# Designing a minibinder for ferrous iron transport protein A

Target, ferrous iron transport protein A from Clostridia bacterium: MSINLALKYERPVRSSVYHAPNNKNYVVRDVPNISLLKSLGIRKNSQVYKKRTYRLGGPVLLVVDAREIALGKDIAEQIIVEEA

Starting binder: EEEEEEEELEVIIEKNLSDKQKEKIIEKWPSGAIAIDNGKLILFVPGAEIRRAAKESGKSPEEVVREWVEEQLEEEQ

Co-folded model of the target and the binder:
């Protein structure tokens, strides 16, 4: 089996949104039990766009429901996403 | 008795900030989250710490947060 065939059948990759590649759309698969996230529209099955992670342990910049949201590293590491 | 009264305080920064200014605030935000809505920052802060500071200074919690923001924007450029 060639490497090309393996890449063709990639499984959905789950990672924290903090570690996920920039400039992509994601679907949220798990969130911590923090009411703040619900208020921001971030919950299971939400769609989010990740713009970037700031350097040196900085926050993650997302777009949710057409507005930008910055989440601190501690929170962003707990949000599990898959590519949309 | 439980003191689990964790009220999230929403503070809207009505002032239009440049992208550079917004990044400074976002980068230094100590905890919680920031929403950017139509160019305005909405800061989500733990209420207990801010209420204590507000009480000590005689200012509203919102004033305390806004002063912090202004302090972060205080720079050479």
């Amino acid at each position: 089996m060639s490497i090309n065939l393996a890449l063709k059948y990639e499984r959905p990759v789950r990672s924290s949104v903090y570690h996920a590649p920039n400039n992509k759309n994601y679907v949220v698969r798990d969130v911590p039990n923090i009411s703040l996230l619900k208020s921001l529209g971030i919950r299971k099955n939400s769609q989010v766009y990740k713009k970037r992670t700031y350097r040196l342990g900085g926050p993650v910049l997302l777009v949710v429901d057409a507005r930008e949201i910055a989440l601190g590293k501690d929170i962003a590491e707990q949000i599990i996403v898959e590519e949309a | 008795e439980e003191e689990e009264e964790e009220e999230e305080l929403e503070v809207i920064i009505e002032k239009n900030l440049s992208d550079k200014q917004k990044e400074k605030i976002i980068e230094k935000w100590p905890s919680g989250a920031i929403a950017i809505d139509n160019g305005k920052l909405i800061l989500f802060v733990p209420g207990a710490e801010i209420r204590r500071a507000a009480k000590e200074s005689g200012k509203s919690p919102e004033e305390v947060v806004r002063e912090w923001v202004e302090e972060q924007l205080e720079e050479e450029q």

Every structure and change in binding described here is predicted by computation rather than measured.

## The pairing strand and its neighbours

Problem: Are A33H, I34M, I42L and F44E together predicted to weaken the starting binder's interaction with the target?

Solution: Yes, the predicted interaction weakens, so the starting design remains the baseline. In it, binder A33 rests against target L36, and binder F44 against L36 and L40. Binder I34 forms a backbone hydrogen bond with target A70, while I42 only grazes target R67. The variant has no reliable bound structure. A charged glutamate facing two leucines is a likely cost, though this step cannot separate the four substitutions.

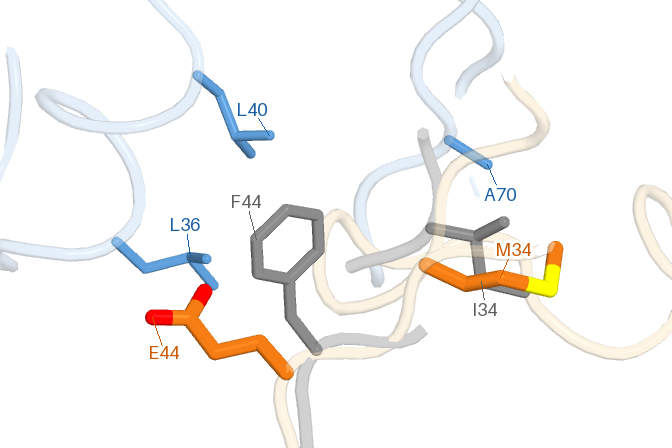
F44E and I34M, laid onto the baseline's pose near target L36, L40 and A70, with old side chains gray, new ones orange and target residues blue. Dashes in these pictures mark polar contacts in a single prediction; the text counts only contacts that most of the models share.

Problem: Up, down or flat: how do E8K, I26V and G32K affect predicted binding?

Solution: Down, and the baseline stays. Binder loop residue E8 normally lies against target L36, and I26, in the first helix, against target Y54. Binder G32, in a loop, makes a backbone hydrogen bond with target G72. The variant cannot be placed with confidence. Lysine may fit poorly where glycine lets the backbones meet, and the shorter valine may cover less of the tyrosine.

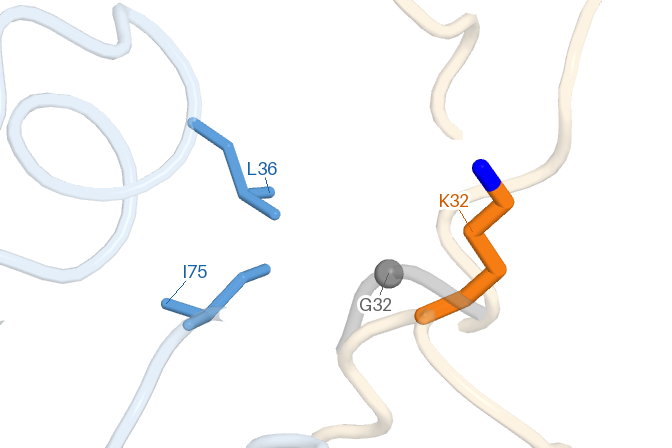
G32K with target L36 and I75.

Problem: Would the variant with G32F and A33V be expected to bind less well than the baseline?

Solution: Yes, it is predicted to bind more weakly, and neither substitution is kept. Both add bulk where the baseline bonds to the backbone of target G72 and touches target L36. No dependable pose emerges, but a second setback involving binder G32 suggests that this loop needs glycine's small size or flexibility.

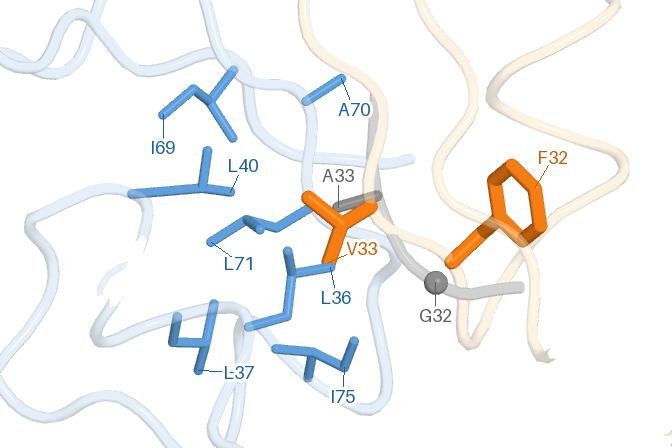
A33V and G32F near target L36, L37, L40, L71 and I75.

Problem: Would A33I with I36V leave the modelled binding any different from the baseline's?

Solution: No, modelled binding is essentially the same, and the baseline stands. Both positions lie on the binder's second strand, which pairs with the target. Where A33 meets target L36, isoleucine also reaches L37, L40, L71 and I75. Binder V36 keeps both the backbone bond and the side-chain contact with target E68. There is evidently room at position 33, although the contacts do not explain why filling it brings no net gain.

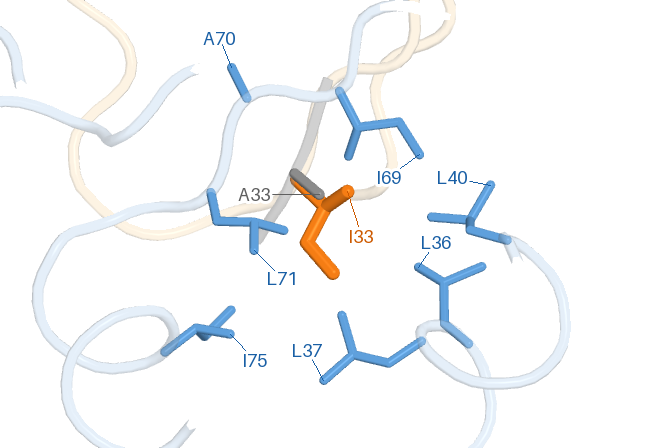
A33I among target L36, L37, L40, L71 and I75.

Problem: Would a variant with E23F, G32I, A33L and F44Y be predicted to outcompete the baseline for the target?

Solution: No, it would plausibly lose, and it is set aside. Phenylalanine cannot form the salt bridge that binder E23, in the first helix, makes with target R52. Tyrosine at 44 adds a hydroxyl to a ring facing target L36 and L40, and binder positions 32 and 33 both grow. Without a trustworthy pose the cause stays open, but the loss of G32 is again a suspect.

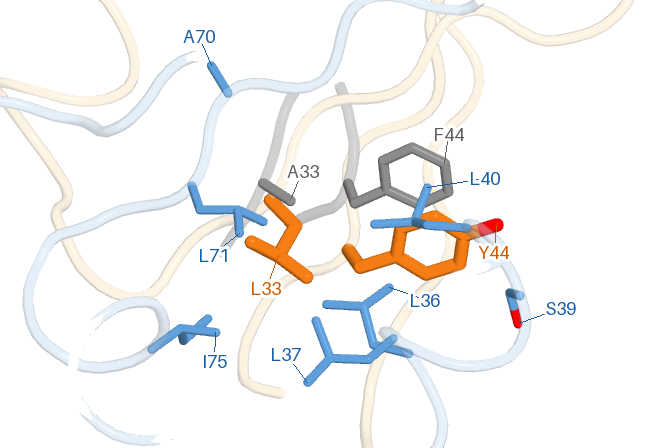
A33L and F44Y near target L36, S39, L40 and L71.

Problem: Do I34V, I36V, D37K and P61F weaken the computed interaction?

Solution: Yes, it is computed to weaken, so the baseline is unchanged. Binder I34 and I36 bond through their backbones to target A70 and E68, which valine could also do. Binder D37 lies against target R67, where lysine may be repelled. P61 has no lasting target contact, so replacing it may instead affect the binder's third helix. These remain inferences, since the variant's placement is uncertain.

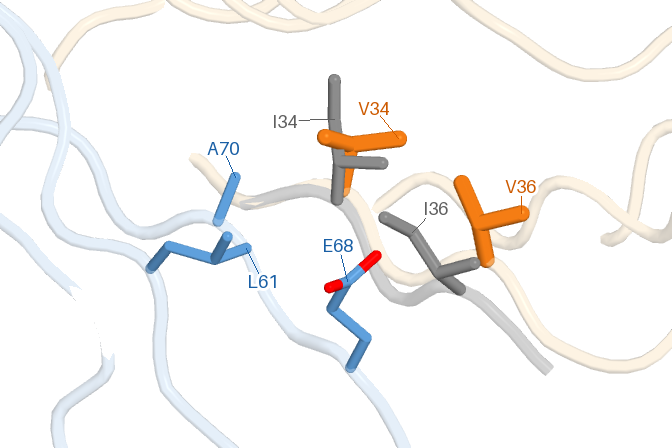
I34V and I36V with target L61, E68 and A70.

Problem: Does predicted binding go up, go down or stay flat with E8R, E23A, E27Q and G32V?

Solution: It goes down, and none is carried forward. In the baseline, binder E8 touches target L36, E23 meets target R52 and Y54, and E27 brushes target P59. The variant gives up all three negative charges along with the glycine that bonds to target G72, and finds no convincing pose. Either the shift in charge or the branched valine in the loop could be responsible.

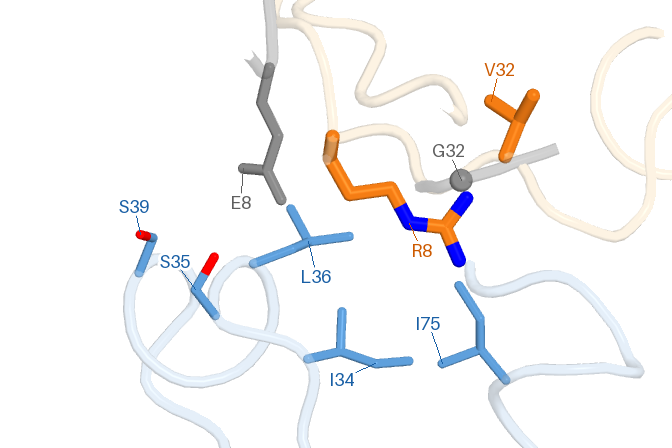
G32V and E8R near target I34, S35, L36 and I75.

Problem: Is A33G with I36V expected to bind less well than the baseline?

Solution: Yes, poorer binding is expected, and the baseline holds. The bound arrangement is unresolved, but I36V is tolerated alongside A33I, so the comparison points to position 33. Glycine removes the methyl group that touches target L36 and may also loosen the pairing strand.

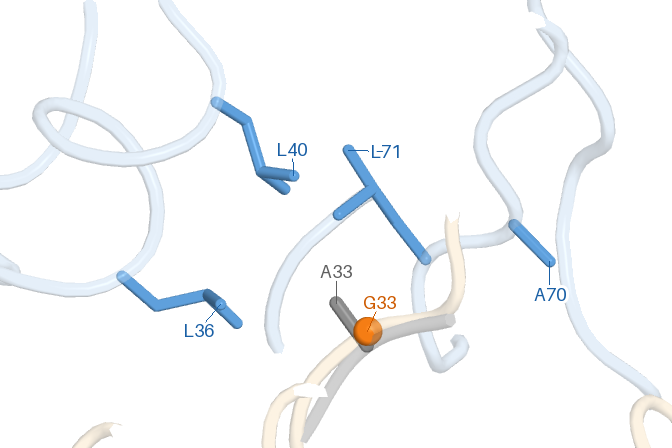
A33G with target L36, L40, A70 and L71.

## The flanking helix and loop

Problem: Would E23W, A35S and D37E make the binder's predicted hold on the target any different?

Solution: Yes, it is predicted to bind more weakly, so these are dropped. Tryptophan replaces a glutamate that pairs with target R52 and leans on Y54, and may be too bulky there. Serine puts a polar group where binder A35 lightly touches target R67, E68 and I69. D37E lengthens the acid beside target R67. No reliable structure is available to distinguish these effects.

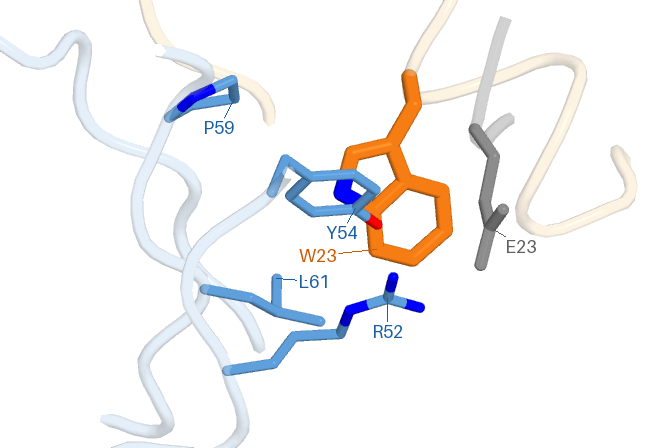
E23W, laid onto the baseline's pose, with target R52, Y54, P59 and L61.

Problem: Would the variant with E8F and E67D be expected to outcompete the baseline?

Solution: Yes, it is expected to win by a wide margin, and it becomes the baseline. Binder E8 rests only on target L36, whereas F8 lies across target I34, L36 and I75. An aromatic ring suits this hydrophobic patch better than a carboxylate, and the gain comes even though binder A33 eases away from L36. Position 67, in the binder's third helix, has no stable target contact before or after, so E8F is the likelier cause, though it is not tested alone.

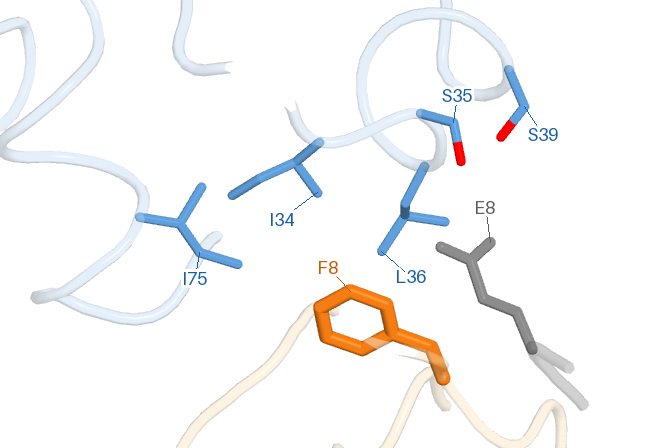
E8F with target I34, S35, L36, S39 and I75.

## The strand's side chains and the supporting scaffold

Problem: Do A35L and E49I weaken the modelled interaction?

Solution: No, the modelled interaction is essentially unaffected, and the baseline is retained. Leucine turns the glancing contacts of binder A35 into packing against target R67 and I69, and binder S31 gains a hydrogen bond to target D74. Position 49, in the second helix, makes no steady contact either way. Once again, added contacts bring no clear benefit.

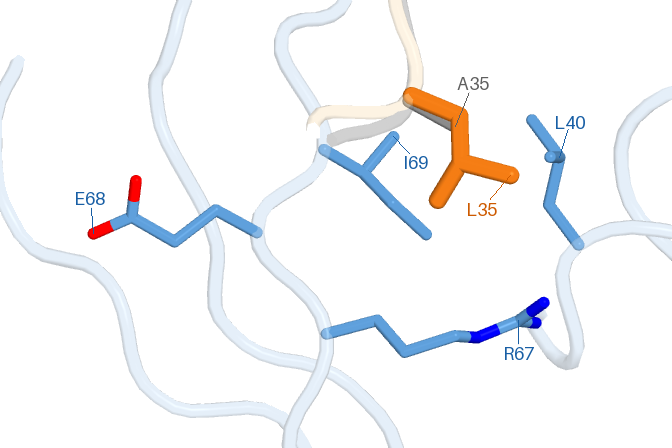
A35L with target L40, R67, E68 and I69.

Problem: Up, down or flat: what do F8E, I34V, I36V and V45P do to predicted binding?

Solution: Sharply down, so the baseline stays. Back at position 8, glutamate hydrogen-bonds to target S35 but gives up the ring's packing against target I34, L36 and I75. Both binder valines preserve the backbone bonds to target A70 and E68, and loop position 45 has no lasting contact. Uncovering the hydrophobic patch is the most plausible explanation.

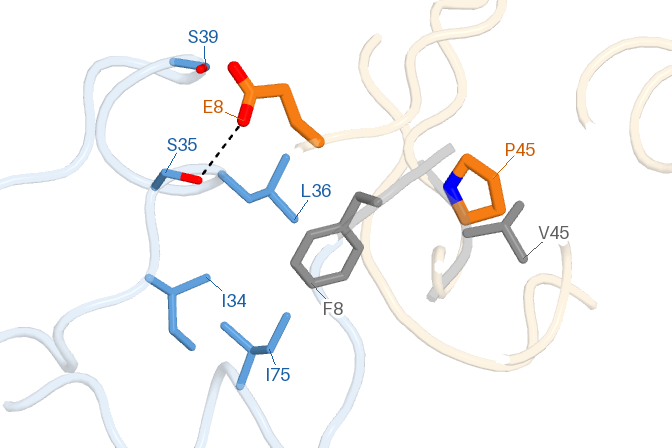
F8E and V45P, with target I34, S35, L36 and I75.

Problem: Would the variant with A35L, D37E, V45P and A53I be expected to bind less well than the baseline?

Solution: No, it is predicted to bind better, and all four substitutions enter the baseline. Binder L35 settles against target R67, whose long side chain offers a nonpolar stretch, while E37 only brushes that arginine, as D37 does in the outgoing baseline. P45 and the second helix's I53 make no steady target contact. Binder E23 loses its salt bridge to target R52, and F44 its packing against target L40. The contacts do not readily explain the gain, and A35L brings none when paired with E49I, so effects within the binder's fold may contribute.

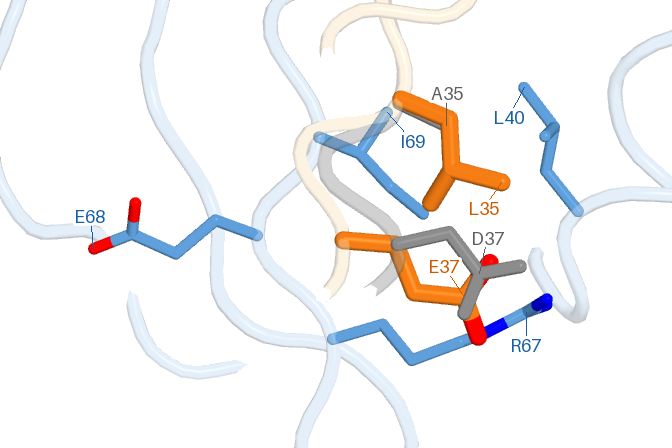
A35L and D37E with target L40, R67, E68 and I69.

Problem: Would E27K, I50M and Q72R leave computed binding any different from the baseline's?

Solution: Yes, binding is computed to be stronger, and this variant becomes the baseline. Binder residue 27 lies against target Y54 as either glutamate or lysine, and lysine's long chain and positive charge can suit an aromatic ring. Positions 50 and 72, in the second and third helices, do not steadily engage the target. The more positive overall charge might also help, but this step isolates neither explanation.

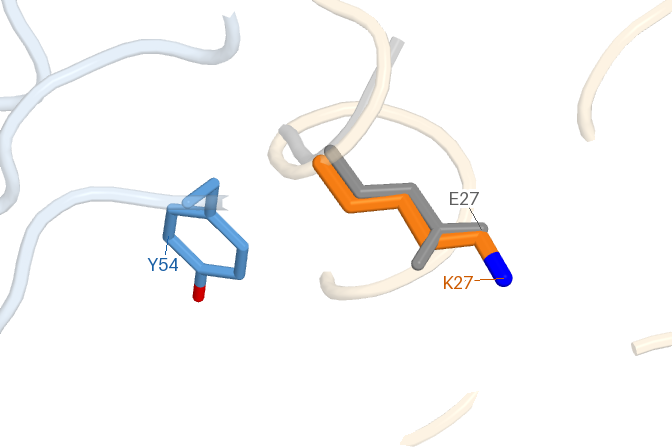
E27K with target Y54.

Problem: Would a variant with I12K, N16K, L17Y and K55R be predicted to outcompete the baseline?

Solution: Plausibly not; the two look evenly matched in the prediction, and the baseline is kept. These positions, in the binder's first strand, the following loop and the second helix, lack persistent target contacts before and after. Binder E37 gains a salt bridge with target R67, without evident advantage.

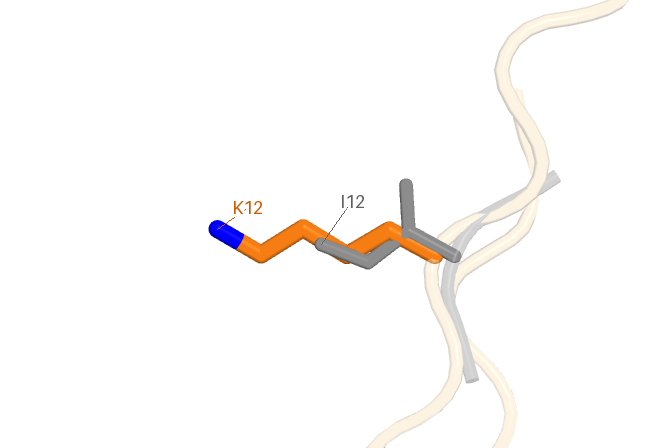
I12K, with no target residue close enough to be drawn.

Problem: Are A33V, L35Q and I36Q predicted to weaken the interaction?

Solution: Yes, the predicted interaction weakens greatly, and they are not adopted. Binder V33 makes a backbone bond to target A70, which A33 only grazes. However, Q35 loses leucine's contact with target R67 and merely brushes E68. Binder Q36 loses both the backbone bond to target E68 and the packing against E68 and I69. Two polar substitutions probably unsettle this end of the strand and shift its pairing, though A33V may contribute.

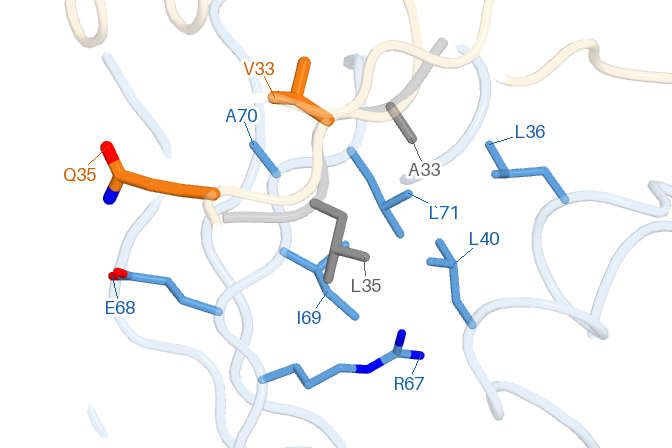
A33V and L35Q near target L36, L40, R67, E68, I69 and A70.

## The interface as a whole

The best design carries E8F, E27K, A35L, D37E, V45P, I50M, A53I, E67D and Q72R. It is predicted to bind far better than the start, with a confidently modelled interface.

Its sequence: EEEEEEEFLEVIIEKNLSDKQKEKIIKKWPSGAILIENGKLILFPPGAEMRRIAKESGKSPEEVVRDWVEERLEEEQ

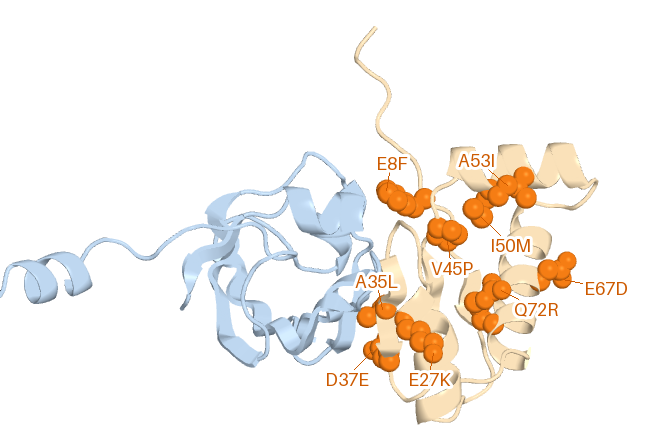
The final complex, with the target pale blue, the binder pale orange and side chains that differ from the start as orange spheres.

The predictions favor a binder that pairs backbones with the target and covers the hydrophobic surface alongside. Binder G32, I34 and I36 bond to target G72, A70 and E68 respectively. Phenylalanine at binder position 8 covers target I34, L36 and I75, with F44 also against L36. Binder L35 rests on target R67, while E23, I26 and K27 surround target Y54. Binder E23 also hydrogen-bonds to that tyrosine, as E5 does to target S35.

The favored side chains are aromatic at 8 and 44, glycine at 32, alanine or isoleucine at 33, and hydrophobic from 34 to 36. The predictions argue against charge at 8 or 44, replacing G32, glycine at 33, and polar residues at 35 or 36, although these lessons come from substitutions made in combination.